The starting design is an antibody Fv modelled against a helical face of a STAS domain-containing protein from Clostridium. All binding effects described here come from structure prediction, so neither the poses nor the outcomes have been measured in a lab.

Target: MKKHEINLDKGKKELGVKVWGMYEEKDAKSFIEEFQKTASAIQPSEYTLSFDCKELKVSTRDMVPMLEGCFKMYKDLNFNKVIINAGNNATLKMQFTRIARNAGLDAKIM

Starting design: VH: QVQLVQSGAEVKKPGASVKVSCKASGYTFPYPFTHWVRQAPGQGLEWMGYIADYFGMDKYNEKFKGKATMTSDTSASTAYMELSSLRSDDTAVYYCAREVFRPDQSFYWGQGTTVTVSS VL: DIVMTQSPSTLSASVGDRVTITCKASQSIDDRLAWYQQKPGKAPKLLISDASTLQSGVPSRFSGSGSGTEFTLTISSLQPDDFATYFCQQYLTWPLTFGQGTKLEIK

Computed backbone of the complex, before any changes:
Amino acid sequence: MKKHEINLDKGKKELGVKVWGMYEEKDAKSFIEEFQKTASAIQPSEYTLSFDCKELKVSTRDMVPMLEGCFKMYKDLNFNKVIINAGNNATLKMQFTRIARNAGLDAKIM
Amino acid sequence: QVQLVQSGAEVKKPGASVKVSCKASGYTFPYPFTHWVRQAPGQGLEWMGYIADYFGMDKYNEKFKGKATMTSDTSASTAYMELSSLRSDDTAVYYCAREVFRPDQSFYWGQGTTVTVSS
Amino acid sequence: DIVMTQSPSTLSASVGDRVTITCKASQSIDDRLAWYQQKPGKAPKLLISDASTLQSGVPSRFSGSGSGTEFTLTISSLQPDDFATYFCQQYLTWPLTFGQGTKLEIK
């Protein structure tokens, strides 16, 4: 069962991503496939990348390298702006802040 | 256009090892999943595993655990597969294939590397 | 492991014929099915993904259908260039598995 939705709005220049639940390797691979396919159809530097992570669980230790690889991918694609909404989950915000710093990703984490 | 070029044919004796390389050129999409597939003489295709080192991801077909070791060098756009303790039934053509997430095509194959194991 | 069984093993047909190759999965794979063409001495070429999605540059005479456990590849009007072996492949679960192949011979 899919644990993400990706919505491309070319009019607003926004790539919206909603993710939820606890990710295993298969879920991450599925997300990475769809994300890269969507991103390849645009010029990311013209787009805002927005994540809705309010229902996402904190990543386990063995999944952290995969999450960091994704953050590095977002940095390398050079989106105009990256916004990550972790909702009321302070632990998730701390995890994202550390991983964004390690990946060199300039993101607004809320 | 993406092109995958594999290292040349190898002839090995039983007990030796071999390392096959797979280099991408014309490649603009940075984060591929690289698969390895073998085809023994007169037989069909067998999936061996994939590696996506950039994401810290890999998966081995249980049949090839301990036999095959997949690695990559992202800076050189090159994937490797090493086969150890070669036996005559390891004789096959070994293909690399990359998932490349482009709108026009999502999968590219190397030309294959023939590994022959004989006494 | 999911076993993929193709039929027929060999198919002989004339230029212009409509040909159909069948692939059966040992359990449901939804629509996670690819079709490949392989010519002697060459790597496989992806024709169709997700059971029915034609890949860029593949002639429109190729089509795929099916879901669950039974799938077909159809060539609506066989051309000389279509002489090859055809493989189905499932990618729903690990390990990825291929059918044994169907050799298409042109009369």

Numbering is sequential along each chain, not by an antibody scheme. Heavy-chain F55 lies against target I32, G69, C70 and M73, while heavy-chain Y31 and Y54 hydrogen bond to target D76. Target K29 forms a salt bridge with heavy-chain E99 and is surrounded by heavy-chain F33, Y50 and M57 and light-chain W94.

### Round 1: Heavy-chain 29, 33 and 50

With heavy-chain F29->R, F33->Y and Y50->W, the Fv is predicted to bind worse. Originally F29 rests on target Q36, F33 covers target K29 and I32, and Y50 hydrogen bonds to target E25. Tryptophan lacks that hydroxyl and arginine adds charge, but the new pose is too uncertain to show which change matters.

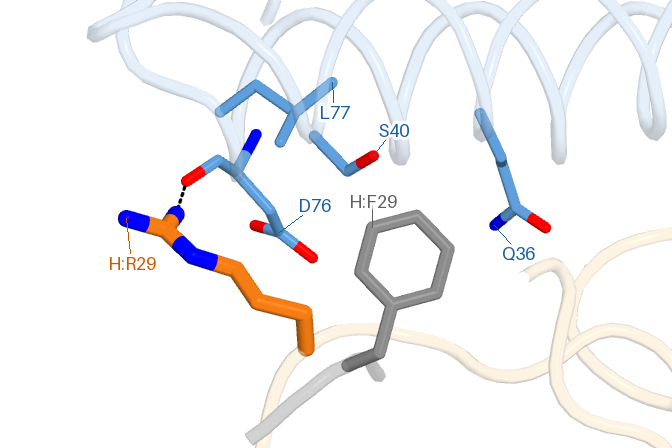
Heavy-chain F29->R, with the old side chain gray, the new one orange, and target Q36, S40, D76 and L77 blue. Dashes in these pictures mark polar contacts in a single prediction; the text follows the consensus of the predictions, so the two can differ.

### Round 2: Heavy-chain 50 and 101

Heavy-chain Y50->Q and F101->L give a variant predicted to bind worse than the start. Two rings go: Y50 from beside target E25 and K29, and F101 from target E33 and Q36. Smaller side chains may cover these residues less well, though there is no reliable pose to check.

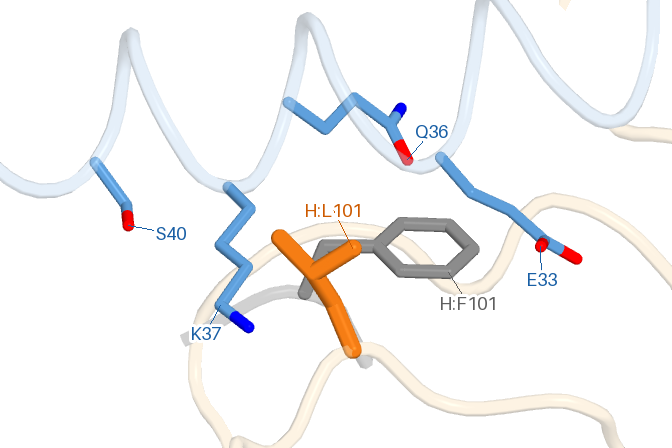
Heavy-chain F101->L near target E33, Q36, K37 and S40.

### Round 3: Heavy-chain 29 and 101

Predicted binding is worse when heavy-chain F29->S accompanies F101->L. Both phenylalanines lean on target Q36, so the pair may leave it poorly covered. The variant cannot be placed with confidence, and the start remains the working design.

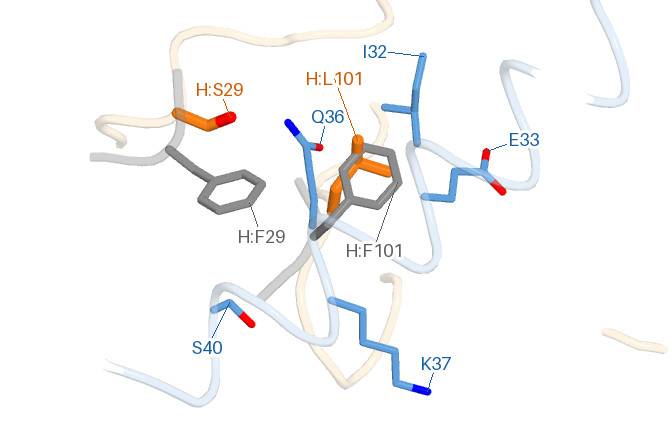
Heavy-chain F29->S and F101->L with target I32, E33, Q36, K37 and S40.

### Round 4: Heavy-chain 54 and 102, light-chain 92

The combination of heavy-chain Y54->F and R102->F with light-chain L92->Y is predicted to bind far better. Position 54 gives up its hydrogen bond to target D76, keeps G69 and K72, and gains M73. F102 settles against target S40, which arginine only grazed. Light-chain 92 has no consistent contact in either form.

Added nonpolar packing plausibly outweighs the losses, which include heavy-chain Y50's contact with target K29 and heavy-chain F101's backbone hydrogen bond to target S40. No single replacement can take the credit, and all three enter the working design.

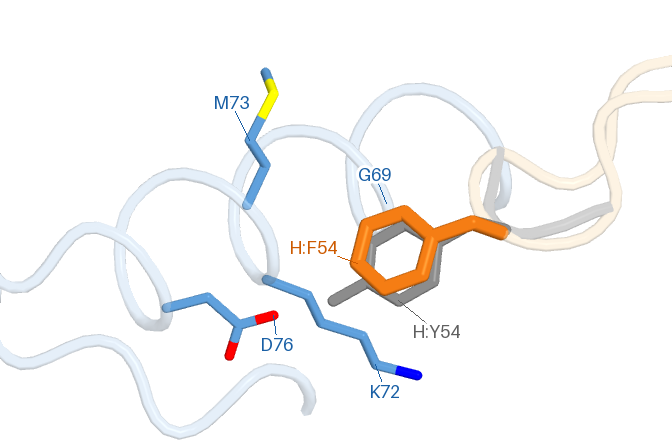
Heavy-chain Y54->F beside target G69, K72, M73 and D76.

### Round 5: Light-chain 94

Light-chain W94->Y is predicted to bind better. Tryptophan lay against target K29, whereas tyrosine contacts target E25 and hydrogen bonds to it. A hydroxyl suits a carboxylate, which may explain the gain. Heavy-chain E99 also loses an unfavorable approach to target E33, while heavy-chain F101 comes off target Q36. Y94 is carried forward.

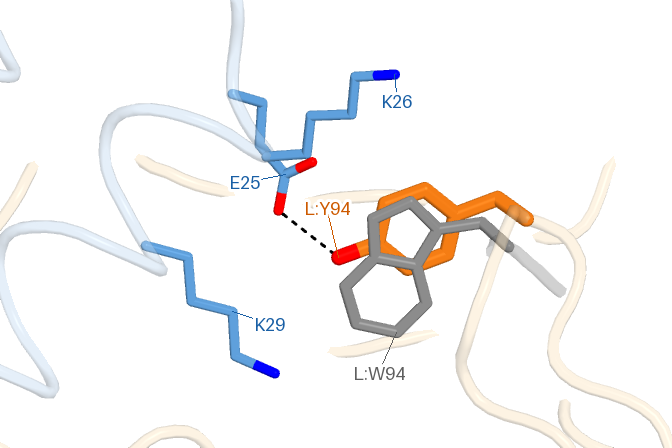
Light-chain W94->Y with target E25, K26 and K29.

### Round 6: Heavy-chain 105

Heavy-chain Q105->Y leaves predicted binding about the same. Either side chain only brushes target E33, so the ring apparently finds little to engage. The working design keeps Q105.

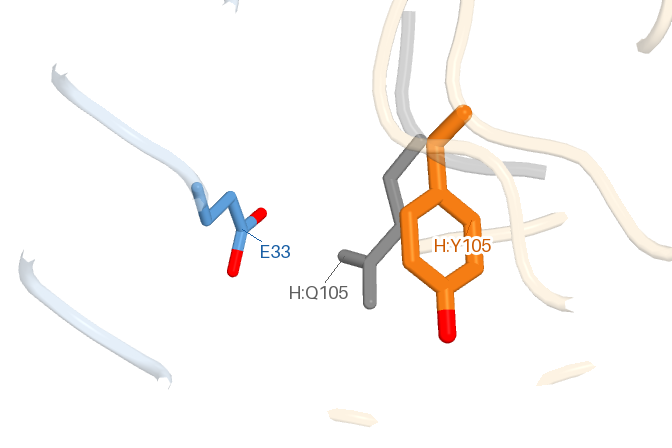
Heavy-chain Q105->Y and target E33.

### Round 7: Heavy-chain 101

After heavy-chain F101->Y, the Fv is predicted to bind worse. The ring moves from target K29 and E33 to Q36 and K37, and heavy-chain Q105 also meets target K37. Heavy-chain E99 again approaches target E33, so accommodating the hydroxyl may bring charge repulsion with it. F101 stays.

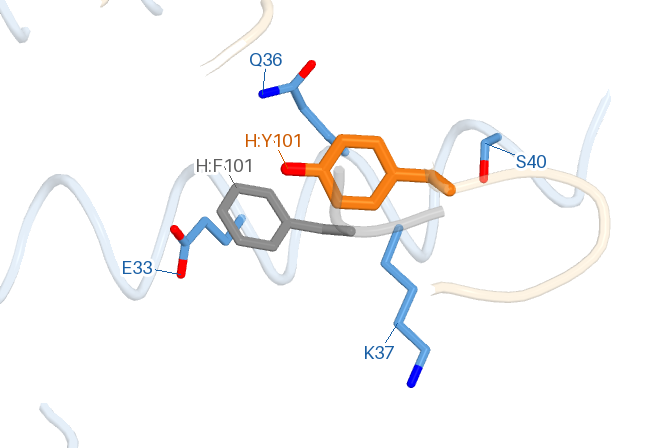
Heavy-chain F101->Y near target E33, Q36, K37 and S40, with the old binder overlaid on the new pose.

### Round 8: Heavy-chain 101

On its own, heavy-chain F101->L is predicted to bind far worse. Leucine keeps target E33 but trades K29 for Q36, and heavy-chain E99 again sits near target E33. Taken with the tyrosine result, this suggests the site prefers a flat, wholly nonpolar ring. Leucine may therefore have contributed to the losses in rounds 2 and 3.

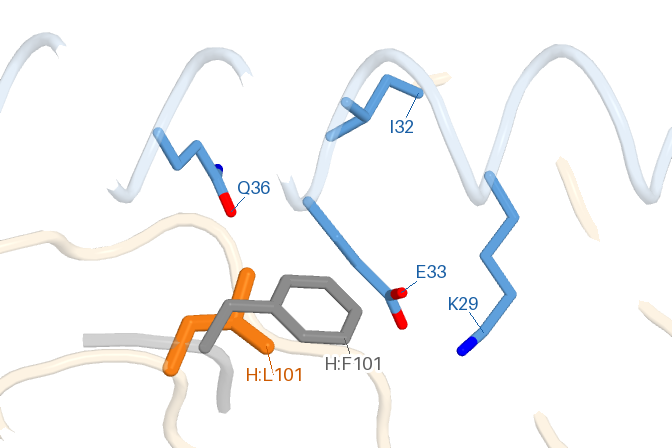
Heavy-chain F101->L among target K29, I32, E33 and Q36.

### Round 9: Heavy-chain 55 and 102

Pairing heavy-chain F55->Y with F102->H makes predicted binding far worse. Y55 keeps target I32, G69 and M73 and gains a hydrogen bond to Q36, but loses C70. H102 leaves target S40 and only skims K37. Both replacements add polarity, and the new bond probably cannot repay the lost packing and the cost of shedding water.

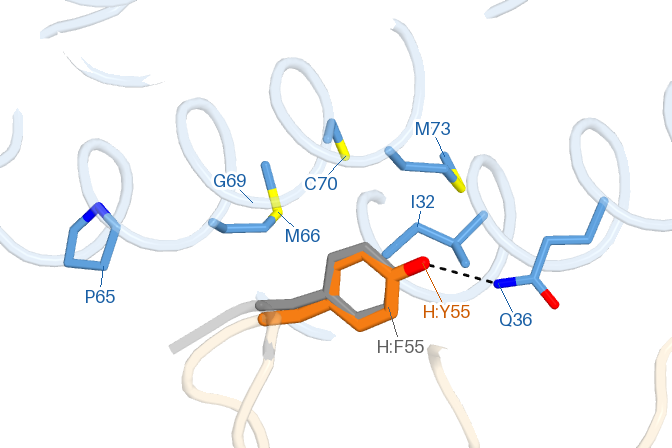
Heavy-chain F55->Y among target I32, Q36, G69, C70 and M73.

### Round 10: Heavy-chain 101 and 102, light-chain 92

A variant with heavy-chain F101->P and F102->Y plus light-chain Y92->K is predicted to bind far worse. In the working design, F101 covers target K29 and E33, F102 meets target S40, and Y92 has no stable partner. Proline removes a ring and restricts the backbone, possibly distorting CDR-H3, but without a dependable pose that remains a guess.

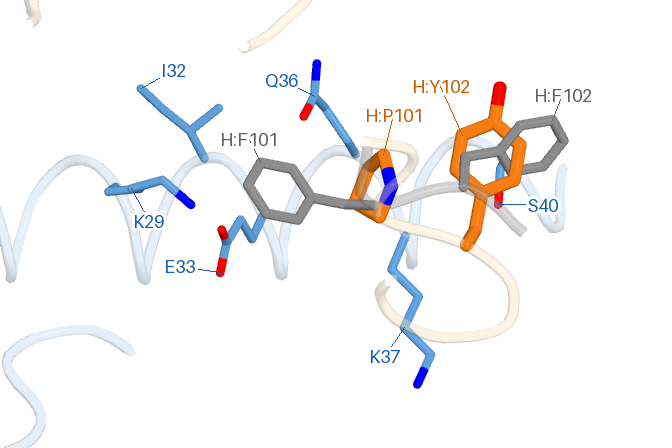
Heavy-chain F101->P and F102->Y with target K29, E33, Q36 and S40.

### Round 11: Heavy-chain 31, 101 and 103

Heavy-chain Y31->W, F101->R and P103->H together are predicted to bind far worse. Position 31 loses target M73 and its hydrogen bond to D76, and barely reaches K29. R101 only grazes target E33 despite their opposite charges, and H103, like the proline, makes only glancing contacts.

The whole pose shifts, separating heavy-chain F33, F55 and M57 from target I32, M73 and K29, respectively. The replaced side chains may help hold the wider interface in register. The working design is still that of round 5.

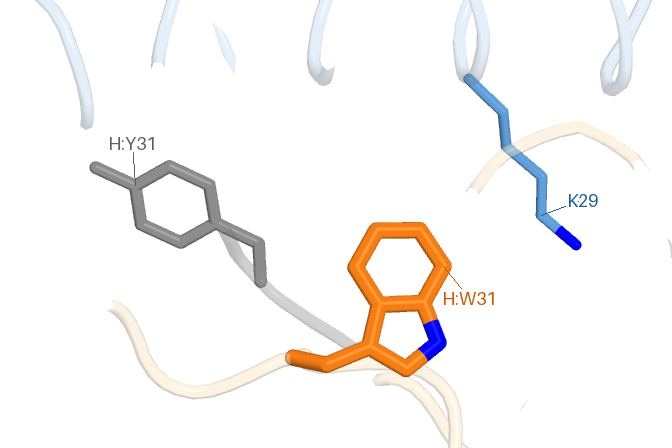
Heavy-chain Y31->W and target K29, with the old binder overlaid on the new pose.

### Round 12: Heavy-chain 32 and 57

With heavy-chain P32->S and M57->I, the design is predicted to bind better. Isoleucine retains target E25, A28 and M66 while releasing K29. Position 32 has no steady contact either way, but its CDR-H1 neighbors gain: F29 reaches target M73, and Y31 adds a backbone hydrogen bond to target Q36 and a bond to the backbone of target K72. Heavy-chain F54 loses target M73.

Removing proline may let the loop settle closer, though this round cannot separate the replacements. Both are kept.

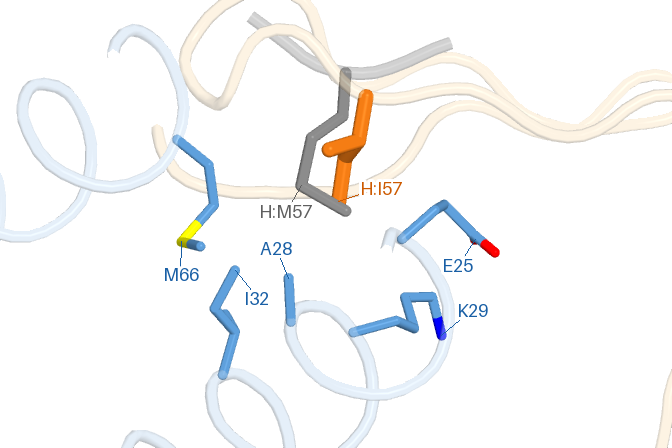
Heavy-chain M57->I with target E25, A28, K29, I32 and M66.

### Round 13: Heavy-chain 57 and 105

Predicted binding is essentially unchanged by heavy-chain I57->M and Q105->P. Methionine regains target K29, and proline remains peripheral, brushing target K37 and S40. Unless the effects cancel, position 57 accepts either hydrophobic residue, hinting that heavy-chain S32 mattered more in round 12. Neither replacement is adopted.

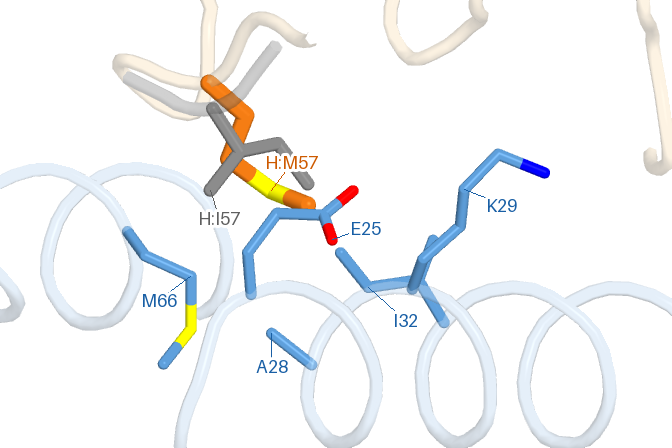
Heavy-chain I57->M with target E25, A28, K29, I32 and M66.

### Round 14: Heavy-chain 29 and 54

Heavy-chain F29->L and F54->E yield an Fv predicted to bind far worse. F29 lay across target Q36, M73 and L77, and leucine holds none of them. Position 54 only skims target G69 before and after, but now carries a charge. The pose shifts, with heavy-chain Y31 losing its backbone bond to target Q36 and heavy-chain F33 sliding from target I32 to M66. The lost ring, the new charge or both could be responsible.

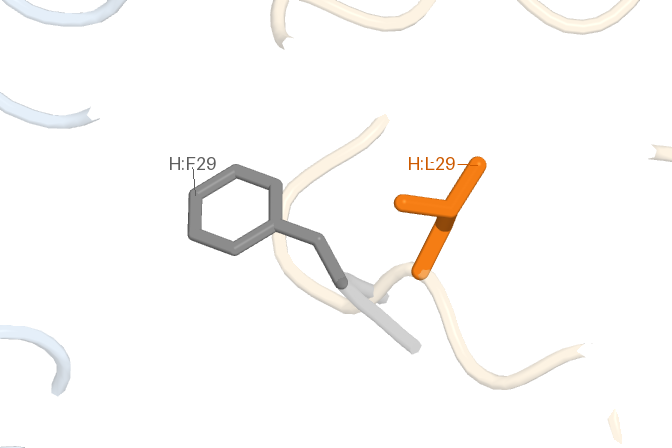
Heavy-chain F29->L, with the old binder overlaid on the new pose and no target residue near enough to draw.

### Round 15: Heavy-chain 57 and 102

The Fv is predicted to bind far worse with heavy-chain I57->Q and F102->S. Glutamine keeps target M66 and hydrogen bonds to the backbone of D62, but leaves E25 and A28. Serine loses all of F102's packing, which by now spans target Q36, A39, S40 and L77. The pose shifts, and heavy-chain F29 loses its contacts too. As in round 9, a new hydrogen bond seems a poor trade for nonpolar coverage.

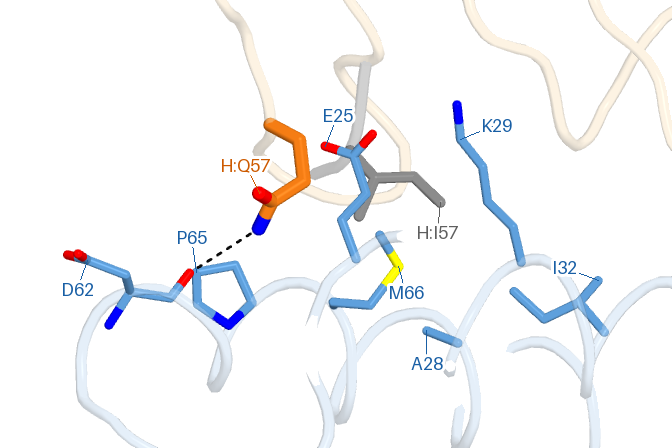
Heavy-chain I57->Q with target E25, A28, D62 and M66.

### The resulting design

The overall best is the working design from round 12, predicted to bind far better than the start, with a confidently modelled interface. It carries heavy-chain P32->S, Y54->F, M57->I and R102->F, plus light-chain L92->Y and W94->Y.

Final design: VH: QVQLVQSGAEVKKPGASVKVSCKASGYTFPYSFTHWVRQAPGQGLEWMGYIADFFGIDKYNEKFKGKATMTSDTSASTAYMELSSLRSDDTAVYYCAREVFFPDQSFYWGQGTTVTVSS VL: DIVMTQSPSTLSASVGDRVTITCKASQSIDDRLAWYQQKPGKAPKLLISDASTLQSGVPSRFSGSGSGTEFTLTISSLQPDDFATYFCQQYYTYPLTFGQGTKLEIK

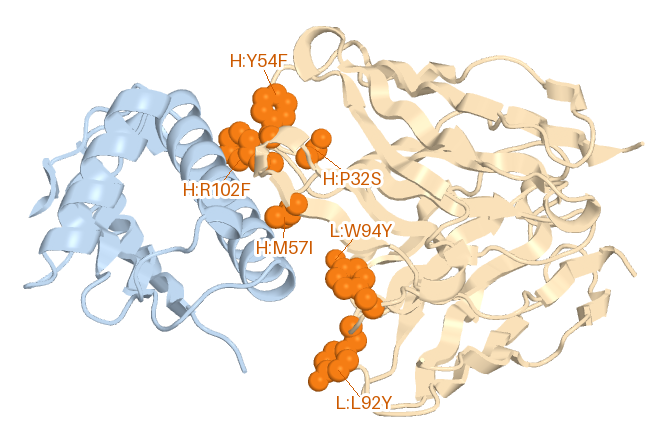
The final complex, with the target pale blue, the binder pale orange and side chains that differ from the start as orange spheres.

Against this target, the predictions favor aromatic coverage of the helices: heavy-chain F55 on target I32, G69, C70 and M73, heavy-chain F29 and F102 around target Q36 and L77, and heavy-chain F101 along target E33, Q36 and K37. The case for phenylalanine is clearest at 101, where it was varied alone. Heavy-chain 57 suits isoleucine or methionine against target A28 and M66.

Polar partners surround this packing. Heavy-chain Y31 and Y50 hydrogen bond to target D76 and E25, respectively, and light-chain Y94 bonds to target K29 in the final model. Salt bridges join heavy-chain E99 to target K29 and light-chain R32 to target E33, although E99 ends up near the like-charged E33 again.

The predictions argue against shrinking the contacting rings or making the hydrophobic positions more polar, even for an extra hydrogen bond, and they show little to gain at peripheral heavy-chain 105.